# Antibody Fv variants against a cysteine desulfurase

Target, a cysteine desulfurase from Lactobacillaceae (possibly a single domain of it): MAYGQKAKLQGDTRTFELSPEIKRYSLRDVGFVESKGGKFTLERSLDPNSPYNQGFKFKMTVTSALDGFKMVTTTANGIKEVNVFKGNNAETHIEQLNYILKDLMDHNIIVEE

Starting Fv, with the heavy (H:) and light (L:) chains each numbered sequentially: VH: QVQLQESGPGLVKPSETLSLTCTVSGFSVSSSSWHWVRQAPGKGLEWLGVIYIFGTTDYNTPFTSRLTISVDTSKNQFSLKLSSVTAADTAVYYCARYHSDILPHWGQGTLVTVSS VL: EIVLTQSPDFQSVTPKEKVTITCRASQSVENSLHWYQQKPDQSPKLLIKHVSKLESGIPSRFSGSGSGTDFTLTINSLEAEDAATYYCQQRYDEIATFGQGTKLEIK

This is the structural model for those sequences.
Amino acid sequence: MAYGQKAKLQGDTRTFELSPEIKRYSLRDVGFVESKGGKFTLERSLDPNSPYNQGFKFKMTVTSALDGFKMVTTTANGIKEVNVFKGNNAETHIEQLNYILKDLMDHNIIVEE
Amino acid sequence: QVQLQESGPGLVKPSETLSLTCTVSGFSVSSSSWHWVRQAPGKGLEWLGVIYIFGTTDYNTPFTSRLTISVDTSKNQFSLKLSSVTAADTAVYYCARYHSDILPHWGQGTLVTVSS
Amino acid sequence: EIVLTQSPDFQSVTPKEKVTITCRASQSVENSLHWYQQKPDQSPKLLIKHVSKLESGIPSRFSGSGSGTDFTLTINSLEAEDAATYYCQQRYDEIATFGQGTKLEIK
């Protein structure tokens, strides 16, 4: 998927933008890891009590210049995009997703349009 | 509600290591970054450093050789160690939780005196 | 590295007056400039974030302005409870610094 200034997760009604006030240390504050190419990646489980990392994940990547991002919710192995707003555990997944998104907004990483 | 409480010895001898612990309540220590700030008697605030979620740190320049900040997830605590202390290190030490570039949550502070 | 210089260091003030405290940065900190209040024997308390954004629960008589290197905290119609030491703080990069403080006392 291409990096952009806006992102919307599969099945979500909300659109998010990369904050113009984003800082590298804020990405580290919330648990982003910097790659060799300088990109920042966050992976968080949407199933906090799941053993062996078997639940769905939220993934977000920010460019090294802090001028583009993408976000996705996936299966545990990261291969398949999933709609976390549907299914048997949607309520738990939505609660965890909203916590993660609020944390990103509180740290001036993203803003809701 | 996040609550922070500093603990540790109030008196430390010169050349020894100052060691403090901050106990975190109402929030997981592994879910945020954590900071130390100090204030010498009658003086202003001095930021010491931060530990990030995955254990990397940034220390204020004067402290890079003497300061260690660490996390103990099993006790929900984070800690400060400052080696080779002198009387200039006498201060009230605060632990704090940072959001981005601001410090909205502070502990109550603990006075540490460096004296022979 | 980024030095914040506050003015004045000390001011004796009368209730209901307008009070202005300044903070000058040695280089631009953009909007990463915040104000804290500290009363005797208490922890600092965040008042204003990002130059002009009032923290929840802080009275509207407090306001902030400025940009880049020159910033101002204003207290419109001072109250006795506002006697305290005020600090500006920046975190433009990884290392935060504070101003030296401005102490306000009631006449």

Every structure and every effect on binding reported here comes from computation, not from experiment.

Design 1. H:Y98R replaces a CDR-H3 tyrosine that only grazes target His107. The swap likely disfavors complex formation, so the starting Fv remains the working design. The variant cannot be placed reliably on the target, leaving its contacts unknown. A long, positively charged side chain may be hard to accommodate here.

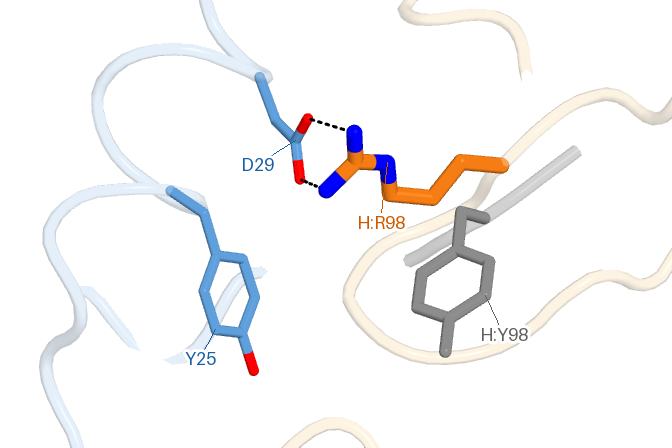
H:Y98R near target Tyr25 and Asp29, with the old side chain in gray, the new one in orange and target residues in blue. Only one of the repeated predictions is pictured each time, with dashes for its possible hydrogen bonds; the text counts only contacts that most of the models share.

Design 2. H:I53D puts an acid in place of the CDR-H2 isoleucine that rests against target Asp29, Val30 and Gly31. Next to the working design, the variant is predicted to bind far worse, and it is dropped. No dependable bound structure emerges. Aspartate probably sacrifices nonpolar packing while bringing a like charge close to target Asp29.

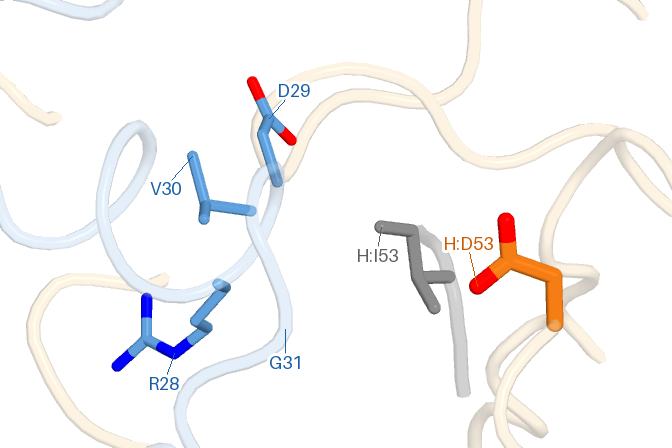
H:I53D with target Arg28, Asp29, Val30 and Gly31.

Design 3. H:I53Y exchanges the same isoleucine, lying along target Asp29 to Gly31, for an aromatic residue. Predicted binding regresses from the working design, and H:Ile53 stays. The modelled complex is too uncertain to give contacts. Since aspartate also fares poorly, this spot seems to suit a nonpolar side chain of moderate size.

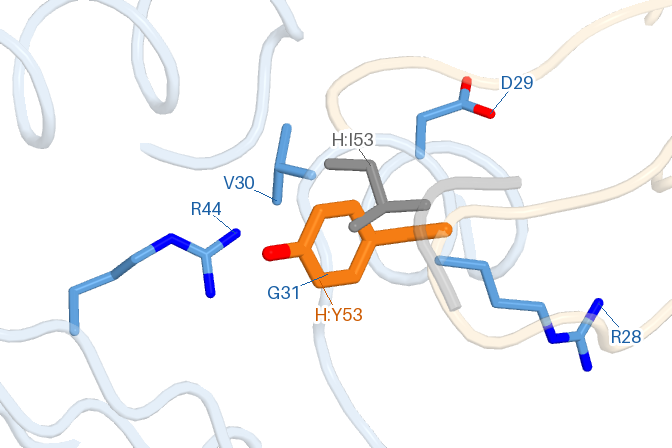
H:I53Y with target Arg28 through Gly31 and Arg44.

Design 4. L:N31Y changes a CDR-L1 asparagine that hydrogen-bonds to target Glu21. Computed binding strength seems about level with the working design, which is kept. The tyrosine merely brushes Glu21, and the hydrogen bond is gone. That bond may be worth little, as is common where water competes for the same polar groups.

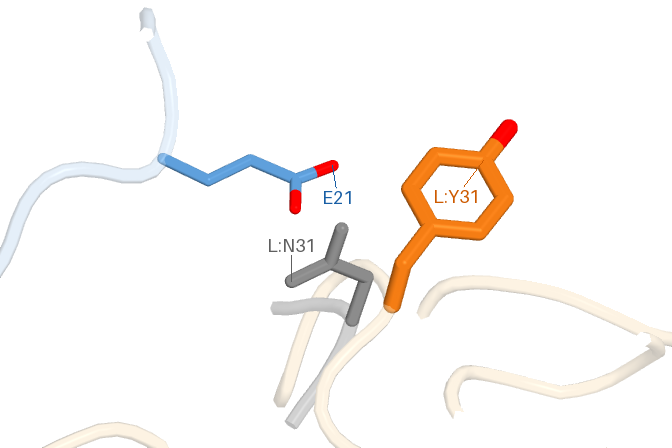
L:N31Y beside target Glu21.

Design 5. H:S33D alters the CDR-H1 serine that sits against target Asp29 and hydrogen-bonds to it. One would expect this variant to bind far more weakly than the working design, and it is set aside. Its position on the target is unresolved. The likely cause is that a hydroxyl donor becomes a carboxylate, which would repel Asp29.

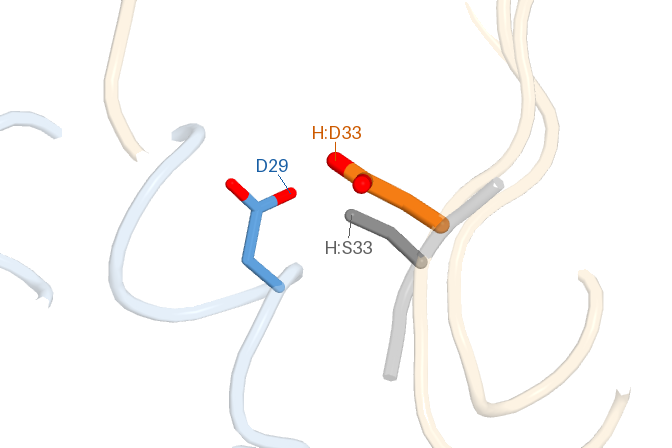
H:S33D beside target Asp29.

Design 6. H:Y52L substitutes leucine for the CDR-H2 tyrosine that lies against target Tyr25, Arg28 and Asp29. The swap likely disfavors complex formation strongly, so the tyrosine stays. There is no trustworthy model of the new contacts. Leucine presumably lacks the reach and flat face that let the ring span these residues.

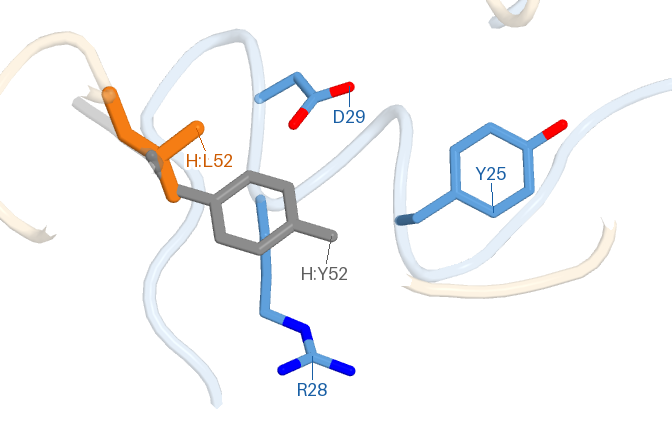
H:Y52L with target Tyr25, Arg28 and Asp29.

Design 7. L:N31L returns to the asparagine bonded to target Glu21, this time with an aliphatic side chain. Next to the working design, the variant is predicted to bind about equally well, and it is not adopted. Leucine makes only glancing contact with Glu21. Two different replacements now lose the hydrogen bond at no clear cost, suggesting a tolerant position.

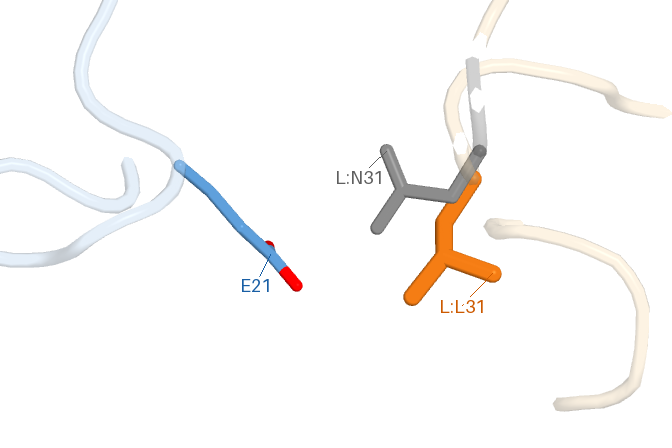
L:N31L beside target Glu21.

Design 8. L:R91L replaces a CDR-L3 arginine that leans on target Tyr25 and hydrogen-bonds to it through the arginine's own backbone. The prediction is a large regression from the working design, and the arginine is retained. The variant's binding mode is uncertain. Leucine has the same backbone groups, so the loss probably traces to the side chain's packing, charge or support of the loop.

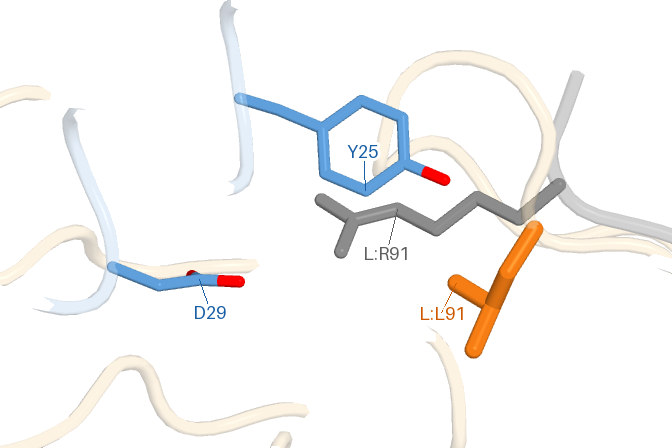
L:R91L, laid onto the working design's pose, with target Tyr25 and Asp29.

Design 9. H:S33Y places a large ring where serine touches and hydrogen-bonds to target Asp29. Modelled binding strength seems far lower than for the working design, which is unchanged. The contacts cannot be assigned with confidence. Tyrosine keeps a hydroxyl but carries it much farther out. Taken with H:S33D, this points to a need for a small, neutral donor.

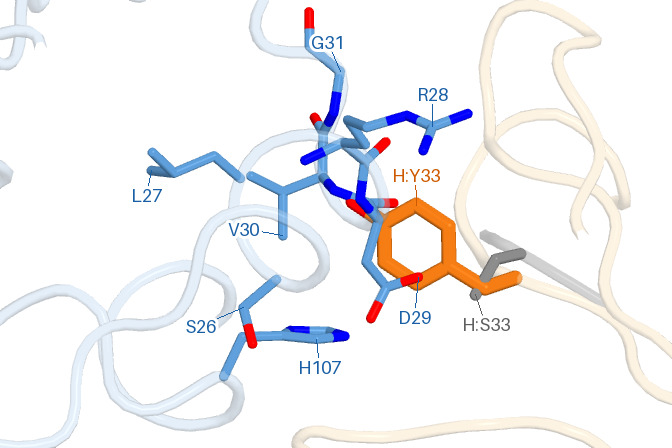
H:S33Y, laid onto the working design's pose, with target Ser26 through Gly31 and His107.

Design 10. L:S32F enlarges a CDR-L1 serine that has no consistent contact with the target. Predicted engagement of the target intensifies greatly, and this variant becomes the working design. The phenylalanine settles against target Glu21 and Lys23, while H:Tyr98 gains packing with target Tyr25 and Asp29. The ring plausibly fills unused space along the aliphatic parts of Glu21 and Lys23, and may help seat the rest of the Fv.

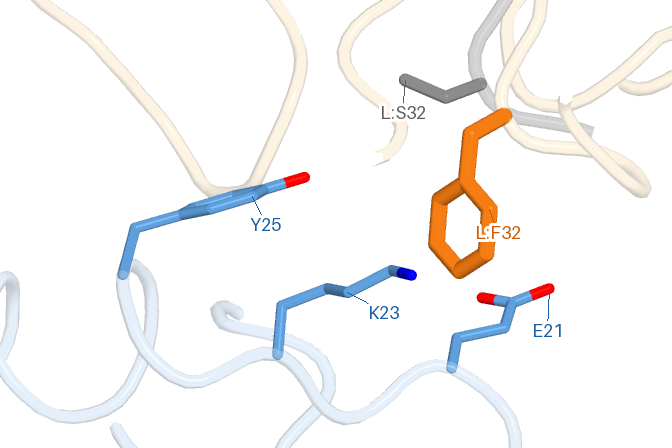
L:S32F with target Glu21, Lys23 and Tyr25.

Design 11. H:S100M changes a CDR-H3 serine that, in the working design, lightly contacts target Asp29, Asp106, His107 and Asn108. One would expect the variant to bind about as tightly as the working design, so serine stays. Methionine only skims Asn108, and H:Asp101 loses its packing against target Tyr25. The longer chain apparently finds no pocket to fill.

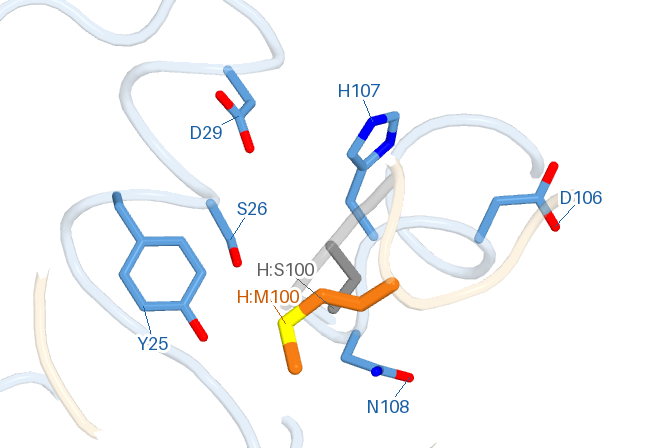
H:S100M with target Tyr25, Ser26, Asp29 and Asp106 through Asn108.

Design 12. H:F54K puts lysine in place of the CDR-H2 phenylalanine resting on target Gly31 and Val33. Next to the working design, the variant is predicted to bind far better, and the swap is carried forward with L:S32F. Lysine lies against the same residues, so the contacts do not explain the gain. Its methylenes may preserve the packing while its charged tip suits the solvent or nearby acidic groups.

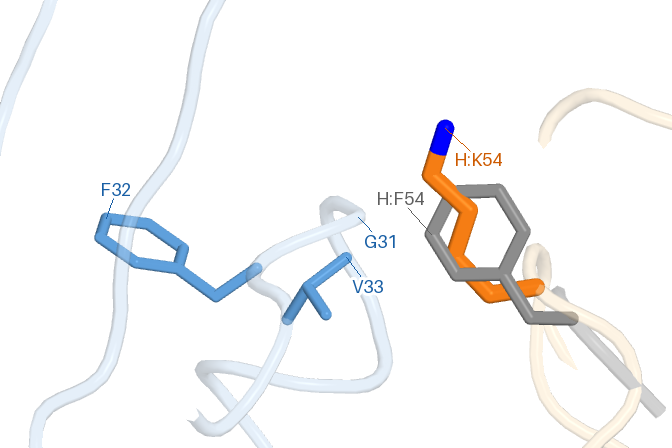
H:F54K with target Gly31, Phe32 and Val33.

Design 13. H:D101E lengthens a CDR-H3 aspartate that sits against target Tyr25. Predicted binding shows essentially no change from the working design, and the swap is not kept. Glutamate holds the Tyr25 contact and adds a hydrogen bond to target Asn108. The cost of ordering and desolvating the longer side chain may offset that bond.

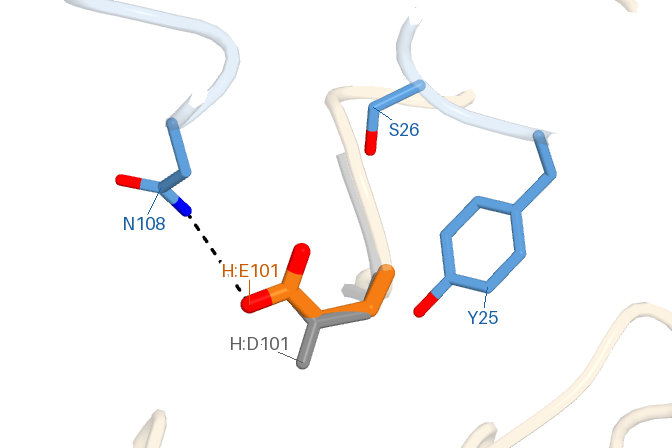
H:D101E with target Tyr25, Ser26 and Asn108.

Design 14. H:Y98G removes the side chain of a tyrosine that now only grazes target Asp29. Computed binding strength seems higher than for the working design, and the swap is adopted. Glycine is also in faint contact with Asp29. Elsewhere, H:His99 gains a hydrogen bond to target His107, and H:Tyr52 loses its packing with Asp29. Removing bulk may let CDR-H3 settle more favorably, which arginine would not allow, although that swap is tested in a different background.

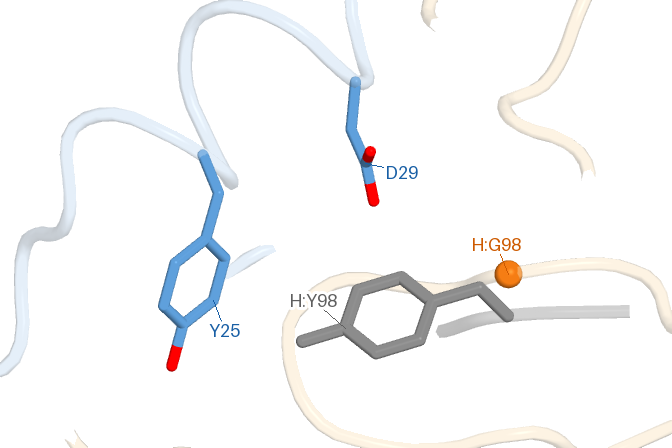
H:Y98G with target Tyr25 and Asp29.

Design 15. H:D58E extends a CDR-H2 aspartate that forms a salt bridge with target Arg28 in the starting Fv but scarcely reaches it in the working design. Predicted engagement persists about unchanged, and aspartate stays. Glutamate's contact with Arg28 is just as marginal, while H:Ser100 trades packing against target His107 for a hydrogen bond to its backbone. Extra length alone seems insufficient to restore the ion pair.

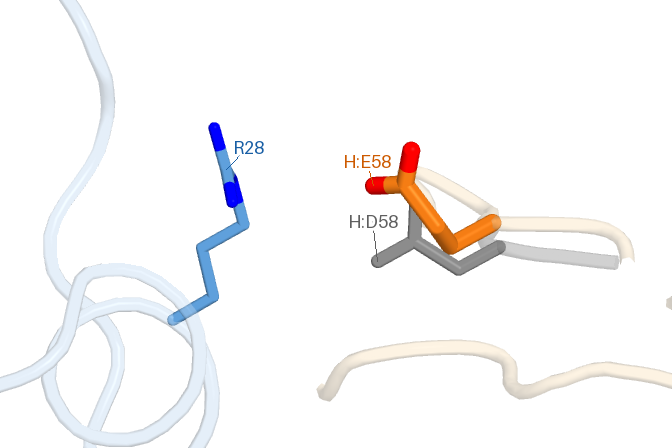
H:D58E beside target Arg28.

The best design overall is H:F54K + H:Y98G + L:S32F, which has a confidently modelled interface and is predicted to bind far better than the start. Its sequence: VH: QVQLQESGPGLVKPSETLSLTCTVSGFSVSSSSWHWVRQAPGKGLEWLGVIYIKGTTDYNTPFTSRLTISVDTSKNQFSLKLSSVTAADTAVYYCARGHSDILPHWGQGTLVTVSS VL: EIVLTQSPDFQSVTPKEKVTITCRASQSVENFLHWYQQKPDQSPKLLIKHVSKLESGIPSRFSGSGSGTDFTLTINSLEAEDAATYYCQQRYDEIATFGQGTKLEIK

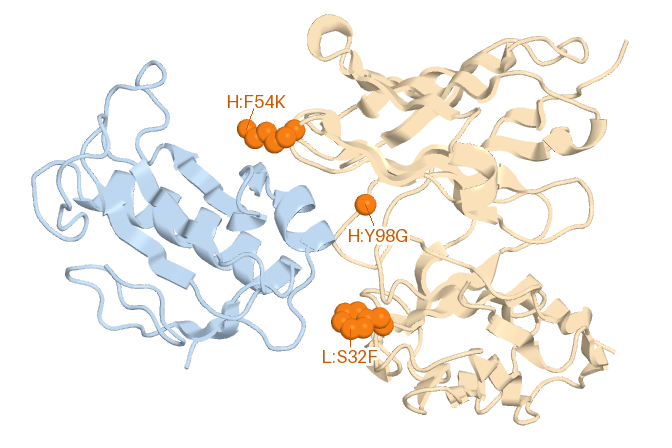
The whole final complex, with the target in pale blue, the binder in pale orange and the side chains that differ from the start as orange spheres.

The predictions favor a binder that closely follows the target from Glu21 to Val33, centered on helical Tyr25, Arg28 and Asp29. That center calls for a small hydrogen-bond donor at H:33, an aromatic ring at H:52, a compact nonpolar residue at H:53 and arginine at L:91. On the flanks, they favor phenylalanine at L:32, against target Glu21 and Lys23, and lysine at H:54, over target Gly31 and Val33. Glycine is preferred at H:98, with neighboring H:His99 bonding to target Asp106 and His107.

They argue against acids or large rings at H:33 and H:53, both beside target Asp29, as well as leucine at H:52 or L:91 and arginine at H:98. The swaps tried at L:31, H:58, H:100 and H:101 make little predicted difference, even when a hydrogen bond is gained or lost.